# Designing a minibinder against a Scalindua periplasmic heavy metal sensor

An arginine near the N terminus of the target, a periplasmic heavy metal sensor from Scalindua, sits ringed by glutamates from the starting minibinder. Beyond it lie a hydrophobic helix face and further helices rich in arginine and methionine.

Target sequence: MSARLKQVLYSVGIVGAMLLTSNVYSQPKGNNTNRHDQMREEMKAKMQEVFKQLDLSPEQEEQLQAHRKNHRGQTGEFREILKAKRETLKNELQKEELNMEEIYKIHNELKGLHSKKADHRLEGILEVRKILTAEQFRKFCELRKEMRSMKRKGKRKEFY

Starting binder, 92 residues in four helices: SEEIRRAALEHYADSLKEIAEILKEDEDITADDLIAIFDLLFDVFDIVGLEDAAKLSYYAKEDAIEDDEDLTIEDYIEIVKDLRDFVLDELN

The predicted pose of the binder on its target:
């Protein structure tokens, strides 16, 4: 994270903390952790609505939940490895004398990681396809497309 | 007091403008950066009572966690601009 971005976020966090301590507003329902839990439950409820439209069995729902959790964990692992490699490359590029062999080695490793990440995305899609029937999968894709459109445009435009 | 809330909202509007500029200018923004931005914004919007901005921030954080390849940095910039619009509307 750049120093400029860190400073902006720090200032926002300080102002937020000042508001929390100023007695200007009622606390959110429960503490900050409870609010995150409420949003997590709202997201789960929206996902369950999608599953109901697909007429999923309880077993299919359980399999999709397990798959999503596992896939999300693996995506996080890619983020951590990529972050470490980008930082290593950044440090090499800042040296007074450049080690071109090391720079290209790290660059090639980053290219390989991006390729594996693309494979991981496809494998995730194929796992959903194994859990769902062909008809359920087609409807799942339609619902995801509609939800993405509504999430970005519909909610904001519905206030007009 | 309402004066303190208004000052905070003005700072958030300025900060969101700067965040949008940073996202536009920095070629090295990561998913972890986006998660940190929207996780913080969720908390501060919840504290100040802007529920719709808090929810949009939470959904943007979840998009960044999922690392959805259908979303680009421009999409996240637009979300930050929408969050700023929520703040400006509240100030007016």
């Amino acid at each position: 994270m750049s120093a400029r971005l860190k400073q902006v976020l720090y200032s926002v966090g300080i102002v937020g903390a000042m508001l929390l301590t100023s007695n200007v507003y009622s606390q959110p329902k429960g503490n900050n952790t409870n609010r995150h839990d409420q949003m997590r439950e709202e997201m789960k409820a929206k996902m369950q609505e999608v599953f109901k439209q697909l007429d999923l069995s309880p077993e299919q729902e359980e399999q999709l939940q397990a798959h999503r959790k596992n896939h999300r964990g693996q995506t996080g692992e890619f983020r951590e490895i990529l972050k470490a490699k980008r930082e290593t490359l950044k440090n090499e590029l800042q040296k007074e004398e450049l080690n071109m062999e090391e720079i290209y080695k790290i660059h090639n490793e980053l290219k390989g990681l991006h390729s594996k990440k693309a494979d991981h995305r496809l494998e995730g899609i194929l796992e959903v396809r194994k859990i769902l029937t062909a008809e359920q999968f087609r409807k799942f894709c339609e619902l995801r497309k509609e939800m993405r459109s509504m999430k970005r445009k519909g909610k904001r435009k519905e206030f007009y | 007091s309402e004066e303190i809330r208004r000052a905070a909202l003005e700072h958030y509007a300025d900060s969101l403008k700067e965040i949008a500029e940073i996202l536009k200018e920095d070629e090295d923004i990561t998913a972890d950066d986006l998660i940190a931005i929207f996780d913080l914004l969720f908390d501060v919007f919840d504290i100040v009572g802007l529920e719709d901005a808090a929810k949009l921030s939470y959904y943007a954080k979840e998009d960044a966690i999922e690392d959805d390849e259908d979303l680009t940095i421009e999409d996240y910039i637009e979300i930050v601009k929408d969050l700023r619009d929520f703040v400006l509307d509240e100030l007016n």

All structures and binding effects described here are computed, and none is measured. Each trial mutates the best binder so far, called the parent sequence. Mutations always name binder residues, and their contact partners belong to the target.

## Charged contacts along the helices

Trial 1 is Glu18Asp/Glu21Phe/Asp46Asn/Glu66Arg. Glu18 and Glu21 form salt bridges with target Arg4, Asp46 with Arg35, and Glu66 with Arg68 and Arg72. The variant is predicted to hold the target more loosely than the parent sequence does. The pose shifts, only Asp18 keeps its bridge, and binder Arg66 approaches target Arg144. Removing acids from so basic a surface probably explains the decline.

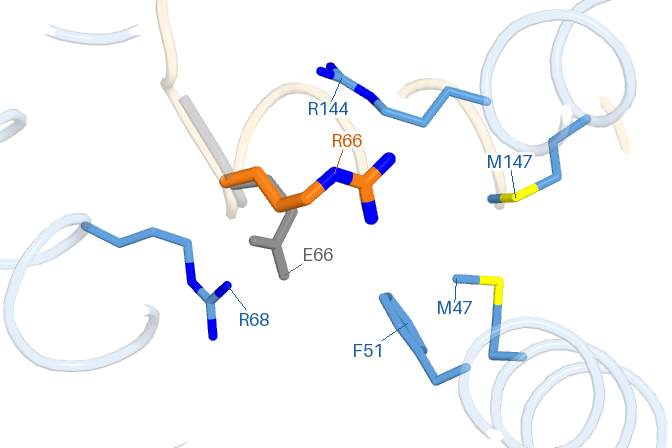
Glu66Arg near target Arg68 and Arg144, with the old binder laid onto the new pose, the old side chain gray, the new one orange and target residues blue. Only one of the repeated predictions is pictured each time, with dashes for its possible hydrogen bonds; the text follows the consensus of the predictions, so the two can differ.

Trial 2, Asp32Arg/Phe42Tyr, changes an acid paired with target Arg79 and a ring resting on Arg35, His36 and Met39, both in helix 2. Next to the parent sequence, predicted binding is far worse. Arg32 pairs with Glu80 but nears the positive Lys83, while Tyr42 loses Arg35. Either change could be responsible.

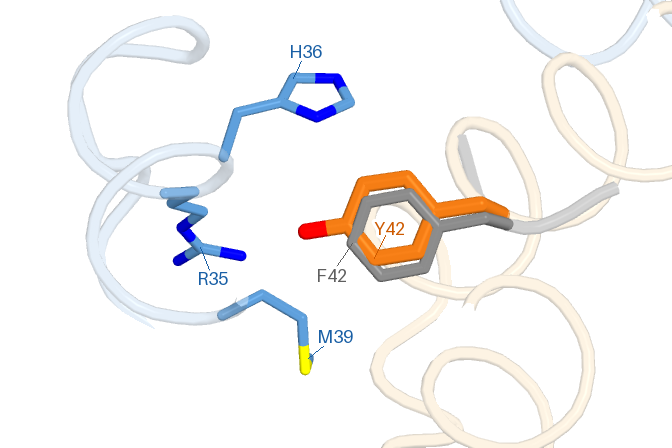
Phe42Tyr with target Arg35, His36 and Met39.

Trial 3 is Ser1Ile/Ile19Leu/Glu25Gln/Lys61Asn. In helix 1, Ile19 lies against target Val8 and Glu25 bridges to Arg4, while Ser1 and Lys61 only graze the target. Predicted affinity declines. Leu19 leaves Val8 and Gln25 keeps just a hydrogen bond to Arg4, so poorer packing and a lost charge pair may both contribute.

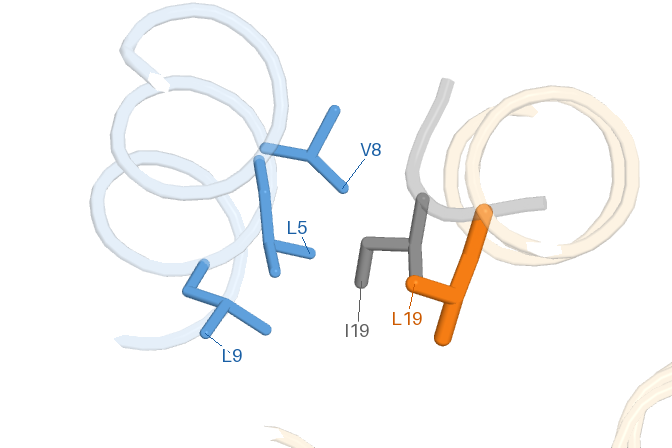
Ile19Leu with target Leu5, Val8 and Leu9.

Trial 4 is Ile47Gln/Glu66Asp/Leu71Val/Asp85Glu. Ile47, in helix 2, rests on target Leu19 and Leu20, Glu66 pairs with Arg68 and Arg72, and the others lack steady partners. Modelled binding is better than that of the parent sequence, and all four mutations are carried forward. Asp66 preserves the bridges, Gln47 brushes Gly16 and Leu20, Val71 brushes Arg148, and Glu85 stays free. These contacts do not explain the gain.

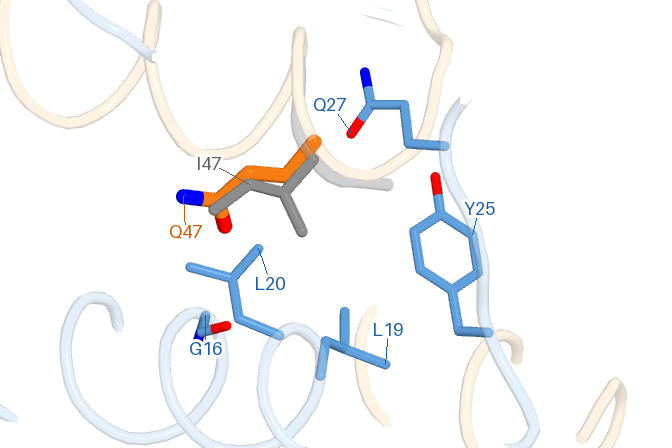
Ile47Gln with target Gly16, Leu19, Leu20, Tyr25 and Gln27.

## The target's first helix and the Met39 patch

Trial 5 is Arg5Phe/Ala8Phe/Glu18Gln/Glu69Arg. Binder Arg5 lies on target Tyr25, Ala8 skims Val15 and Leu19, and Glu18 and Glu69 pair with Arg4 and Arg121, respectively. The prediction is flat, and the parent sequence stays. Phe5 keeps Tyr25, Phe8 covers Val15, Met18 and Leu19, and Arg69 reaches Ile125. The added packing may offset the lost salt bridges.

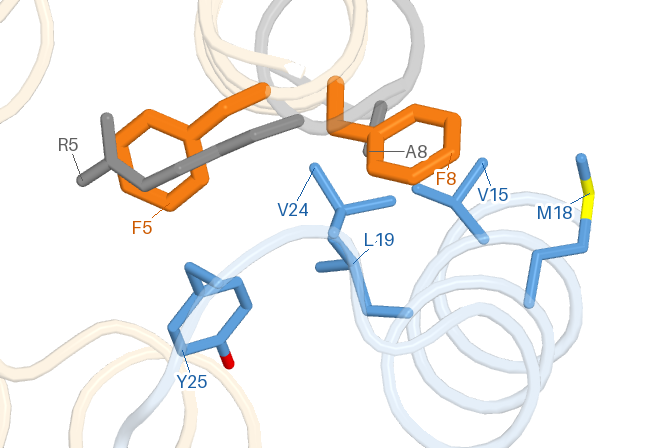
Ala8Phe and Arg5Phe with target Val15, Met18, Leu19 and Tyr25.

Trial 6, Ile22Leu/Asp39Asn/Lys61Ala/Ile79Leu, alters a helix 1 residue lying on target Arg4 and Leu5, plus three with only glancing contacts. The variant is expected to hold on about as tightly as the parent sequence. Leu22 keeps both partners. Binder Glu21 and Glu25 release Arg4, but Ile19 gains target Leu5 and Leu9, perhaps in compensation.

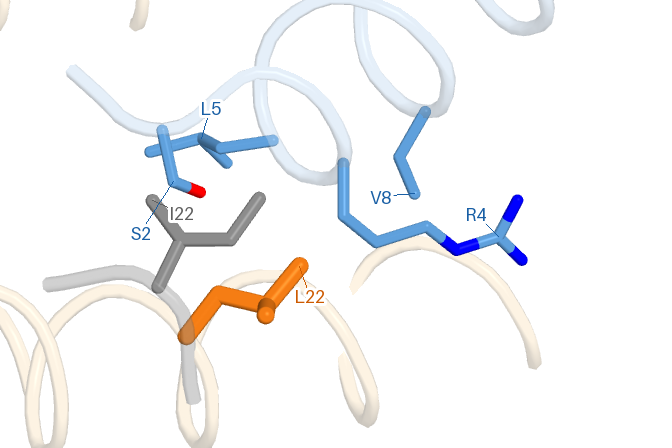
Ile22Leu with target Ser2, Arg4, Leu5 and Val8.

Trial 7, Glu21Gln/Phe42Met, replaces an acid paired with target Arg4 and the ring on Arg35, His36 and Met39. Next to the parent sequence, it is predicted to bind worse. Gln21 scarcely reaches Arg4, and Met42, like the earlier tyrosine, loses Arg35. Since trial 6 tolerates losing the Glu21 bridge, suspicion falls on position 42, though it is not tested alone.

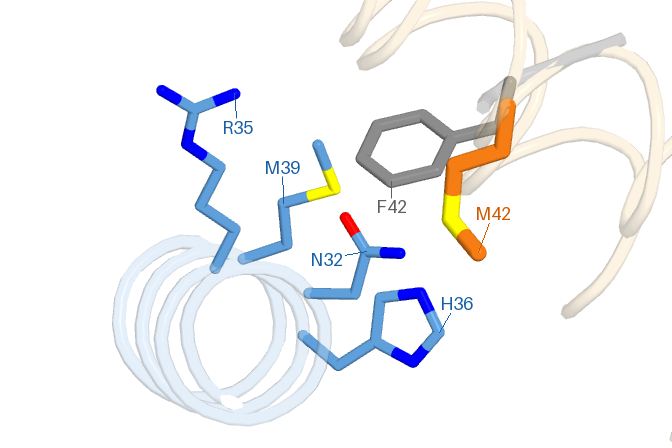
Phe42Met with target Arg35, His36 and Met39.

Trial 8 is Ile37Leu/Leu40Phe, in helix 2, where Ile37 touches target Leu5 and Leu9, and Leu40 touches Leu9 and Val12. Computed affinity shows no real departure from the parent sequence. Leu37 gives up Leu5, while Phe40 adds Gly13. This nonpolar face seems to accept hydrophobic side chains of varied shape.

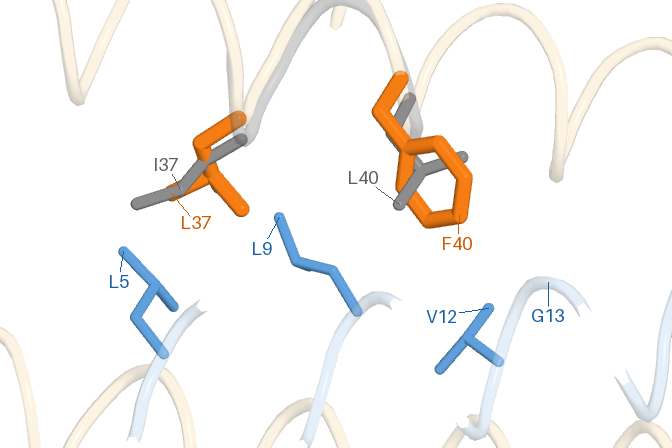
Leu40Phe and Ile37Leu with target Leu5, Leu9, Val12 and Gly13.

Trial 9 is Asp32Trp/Phe42Thr/Val48Tyr/Lys55Leu. Asp32 pairs with target Arg79, Phe42 covers the patch around Met39, Val48 grazes Leu19, and Lys55 touches Met39 and bridges to Glu42. Predicted binding is far worse than that of the parent sequence. The variant cannot be placed reliably on the target, so its contacts are unknown, although trial 2 also falls sharply after changing positions 32 and 42.

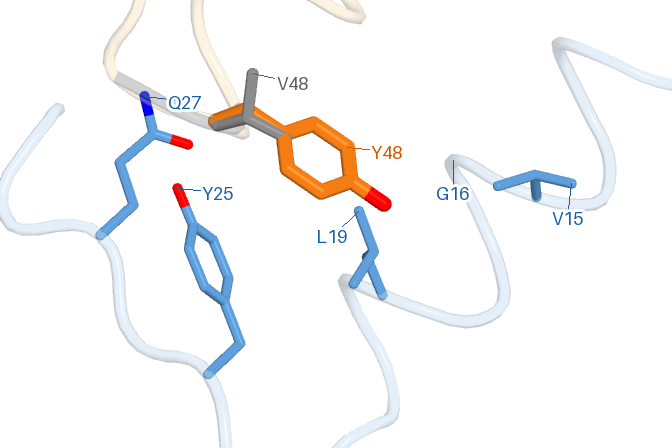
Val48Tyr near target Val15, Gly16, Leu19, Tyr25 and Gln27, with the variant laid onto the earlier design's pose.

## The loop beside target Arg121 and the flanking helices

Trial 10, Glu69Phe, changes a residue in the loop after helix 3 that lies against target Arg121 and pairs with its charge. Predicted binding goes up, and this variant becomes the parent sequence. Phe69 stays on Arg121 and reaches Ile125, while binder Asp67 gains a backbone hydrogen bond to Arg121. Burying a ring here is apparently worth more than the salt bridge. Arginine also reaches Ile125 in trial 5, but brings a charge and other mutations with it.

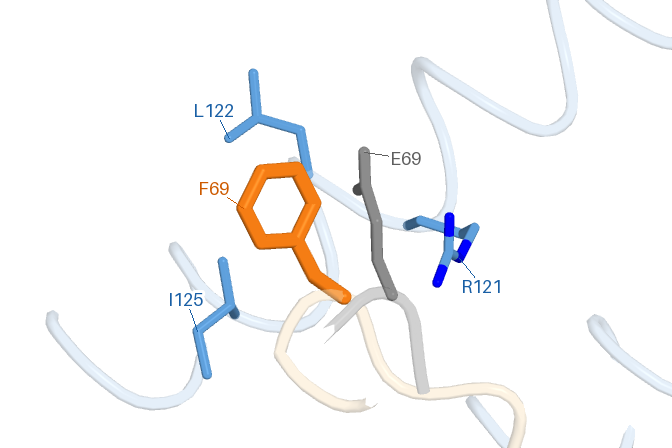
Glu69Phe with target Arg121, Leu122 and Ile125.

Trial 11, Ala36Val, enlarges a helix 2 residue that just reaches target Met1. The modelled binder holds on about as tightly as the parent sequence. Val36 settles against Met1 while binder Asp33 leaves target Leu5, possibly an even exchange.

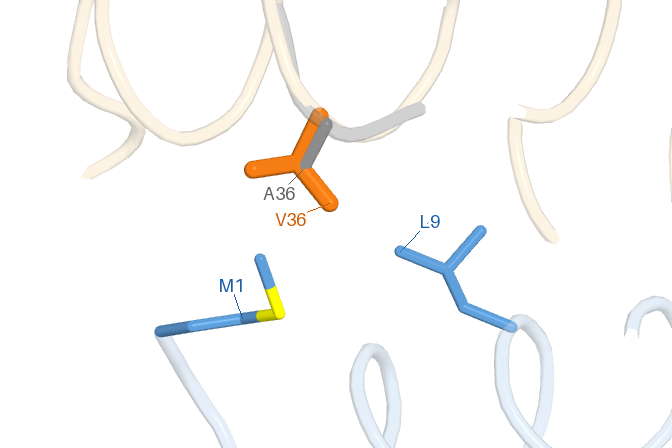
Ala36Val with target Met1 and Leu9.

Trial 12, Asp75Lys, reverses the charge of a helix 4 residue resting on target Arg148. Next to the parent sequence, predicted binding is worse. Lys75 finds no steady partner, plausibly because the arginine repels it.

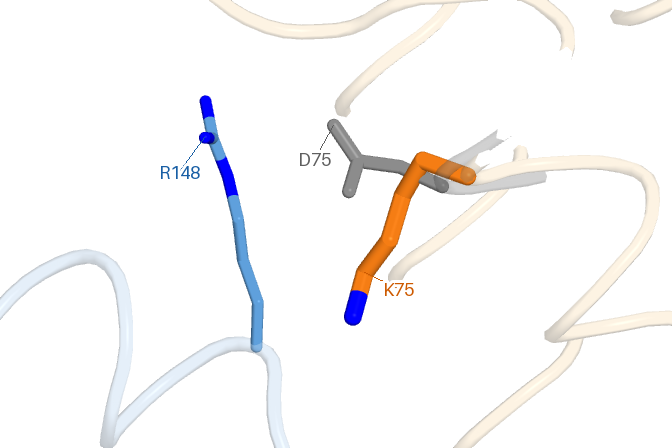
Asp75Lys with target Arg148.

Trial 13 is Glu21Tyr/Asp46Lys/Leu56Glu/Asp75Glu. Glu21 and Asp46 bridge to target Arg4 and Arg35, respectively, Leu56 touches Lys151, and Asp75 touches Arg148. Computed affinity declines steeply. Glu56 keeps its partner and Glu75 forms a bridge to Arg148, but Tyr21 and binder Lys46 retain only packing. Placing a positive charge against Arg35 is a likely cost, though not an isolated one.

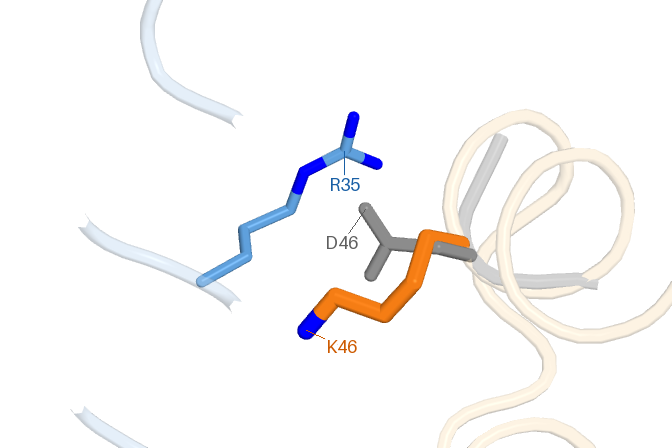
Asp46Lys with target Arg35.

Trial 14 is His11Phe/Tyr12His/Glu18Gln/Ala31Leu. His11 and Tyr12 cover target Ser11, Val12 and Val15, hydrogen bonding to Ser11 and the Gly16 backbone. Glu18 pairs with Arg4, and Ala31 skims Arg79. Predicted binding is on par with that of the parent sequence. Those polar links disappear, but Phe11 adds Val12 and Leu31 settles on Arg79, so packing may make up the difference.

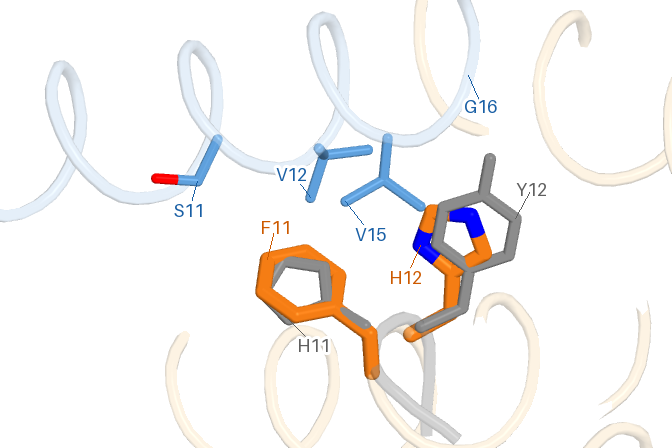
His11Phe and Tyr12His with target Ser11, Val12, Val15 and Gly16.

Trial 15, Lys55Phe, replaces a helix 3 residue that touches target Met39 and bridges to Glu42. The prediction is flat. The ring extends to target Met43, Lys46 and Met150, but its wider footprint seems only to repay the lost bridge.

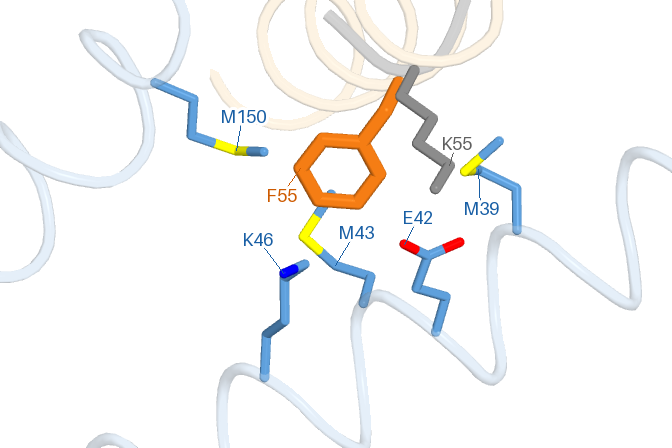
Lys55Phe with target Met39, Glu42, Met43, Lys46 and Met150.

Trial 16 is Asp68Ala/Glu90Trp. In the loop, Asp68 bridges to target Arg68 and Arg144 and makes a backbone hydrogen bond with Arg121, whereas Glu90 in helix 4 has no steady partner. The variant is predicted to hold on more tightly than the parent sequence, which it replaces. Ala68 keeps only the backbone bond, and Trp90 grazes Phe159. Binder Leu56 and Tyr58 gain packing on Arg148 and Arg40, respectively, so the interface may settle better, but neither mutation can be credited alone.

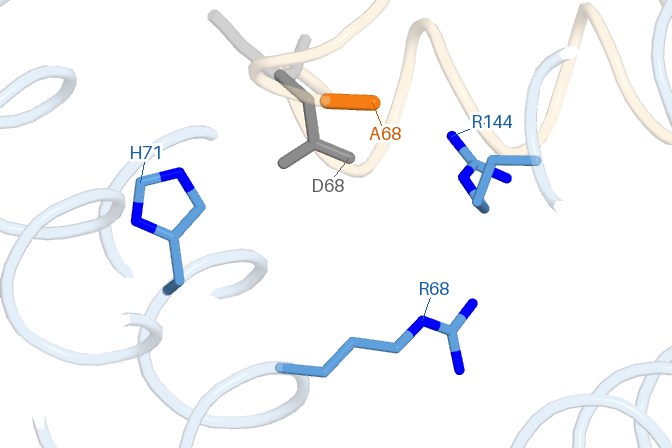
Asp68Ala with target Arg68, His71 and Arg144.

Trial 17 is Ile22Leu/Asp75Leu. Ile22 lies on target Arg4 and Leu5, and Asp75 now only skims Arg148. Next to the parent sequence, predicted binding is far worse. Both leucines keep those contacts, and helix 1 rearranges as in trial 6, where the outcome is neutral. That points tentatively to the loss of Asp75, perhaps through its charge, since the direct contacts explain little.

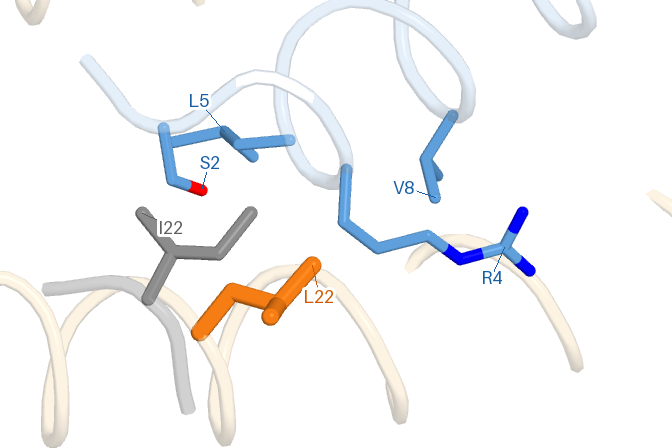
Ile22Leu with target Ser2, Arg4, Leu5 and Val8.

## What the target asks of a binder

The best design comes from trial 16 and carries Ile47Gln/Glu66Asp/Asp68Ala/Glu69Phe/Leu71Val/Asp85Glu/Glu90Trp. It is predicted to bind far better than the starting binder, with a confidently modelled interface.

Final binder: SEEIRRAALEHYADSLKEIAEILKEDEDITADDLIAIFDLLFDVFDQVGLEDAAKLSYYAKEDAIDDAFDVTIEDYIEIVKDLREFVLDWLN

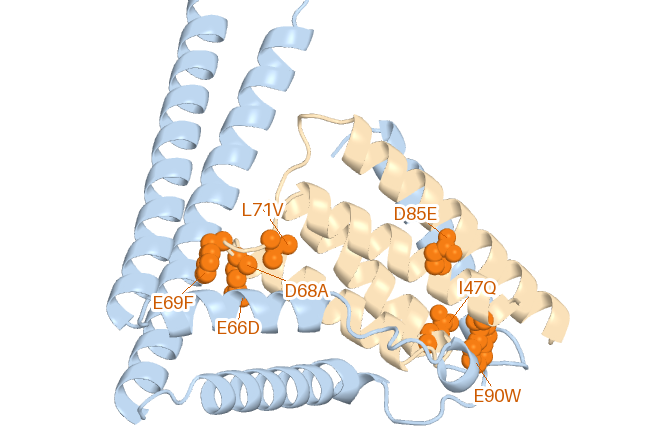
The whole final complex, with the target pale blue, the binder pale orange and side chains that differ from the start as orange spheres.

The predictions favor a hydrophobic ring at binder position 69, the only gain traced to a single mutation. In the final model it lies among target Ile125, Val128, Phe137, Phe140 and Cys141, while the loop backbone hydrogen bonds to Arg121. They also favor nonpolar side chains at binder positions 19, 22, 37, 40 and 44 along the target's first helix, and phenylalanine at 42 over Arg35, His36 and Met39. Binder Tyr58 and Tyr59, never varied, cover target Met43.

Around this packing, the predictions favor acids facing the target's arginines: binder positions 21 and 25 near Arg4, 32 near Arg79, 46 near Arg35, 66 near Arg68 and Arg72, and 75 near Arg148. Most of this evidence comes from combined mutations, and the salt bridges at 18, 55 and 68 appear dispensable. Positive charge at 32, 46, 66 or 75 and replacement of Phe42 are best avoided, while extra bulk at 8, 36, 40 or 55 brings no predicted benefit in the variants tried.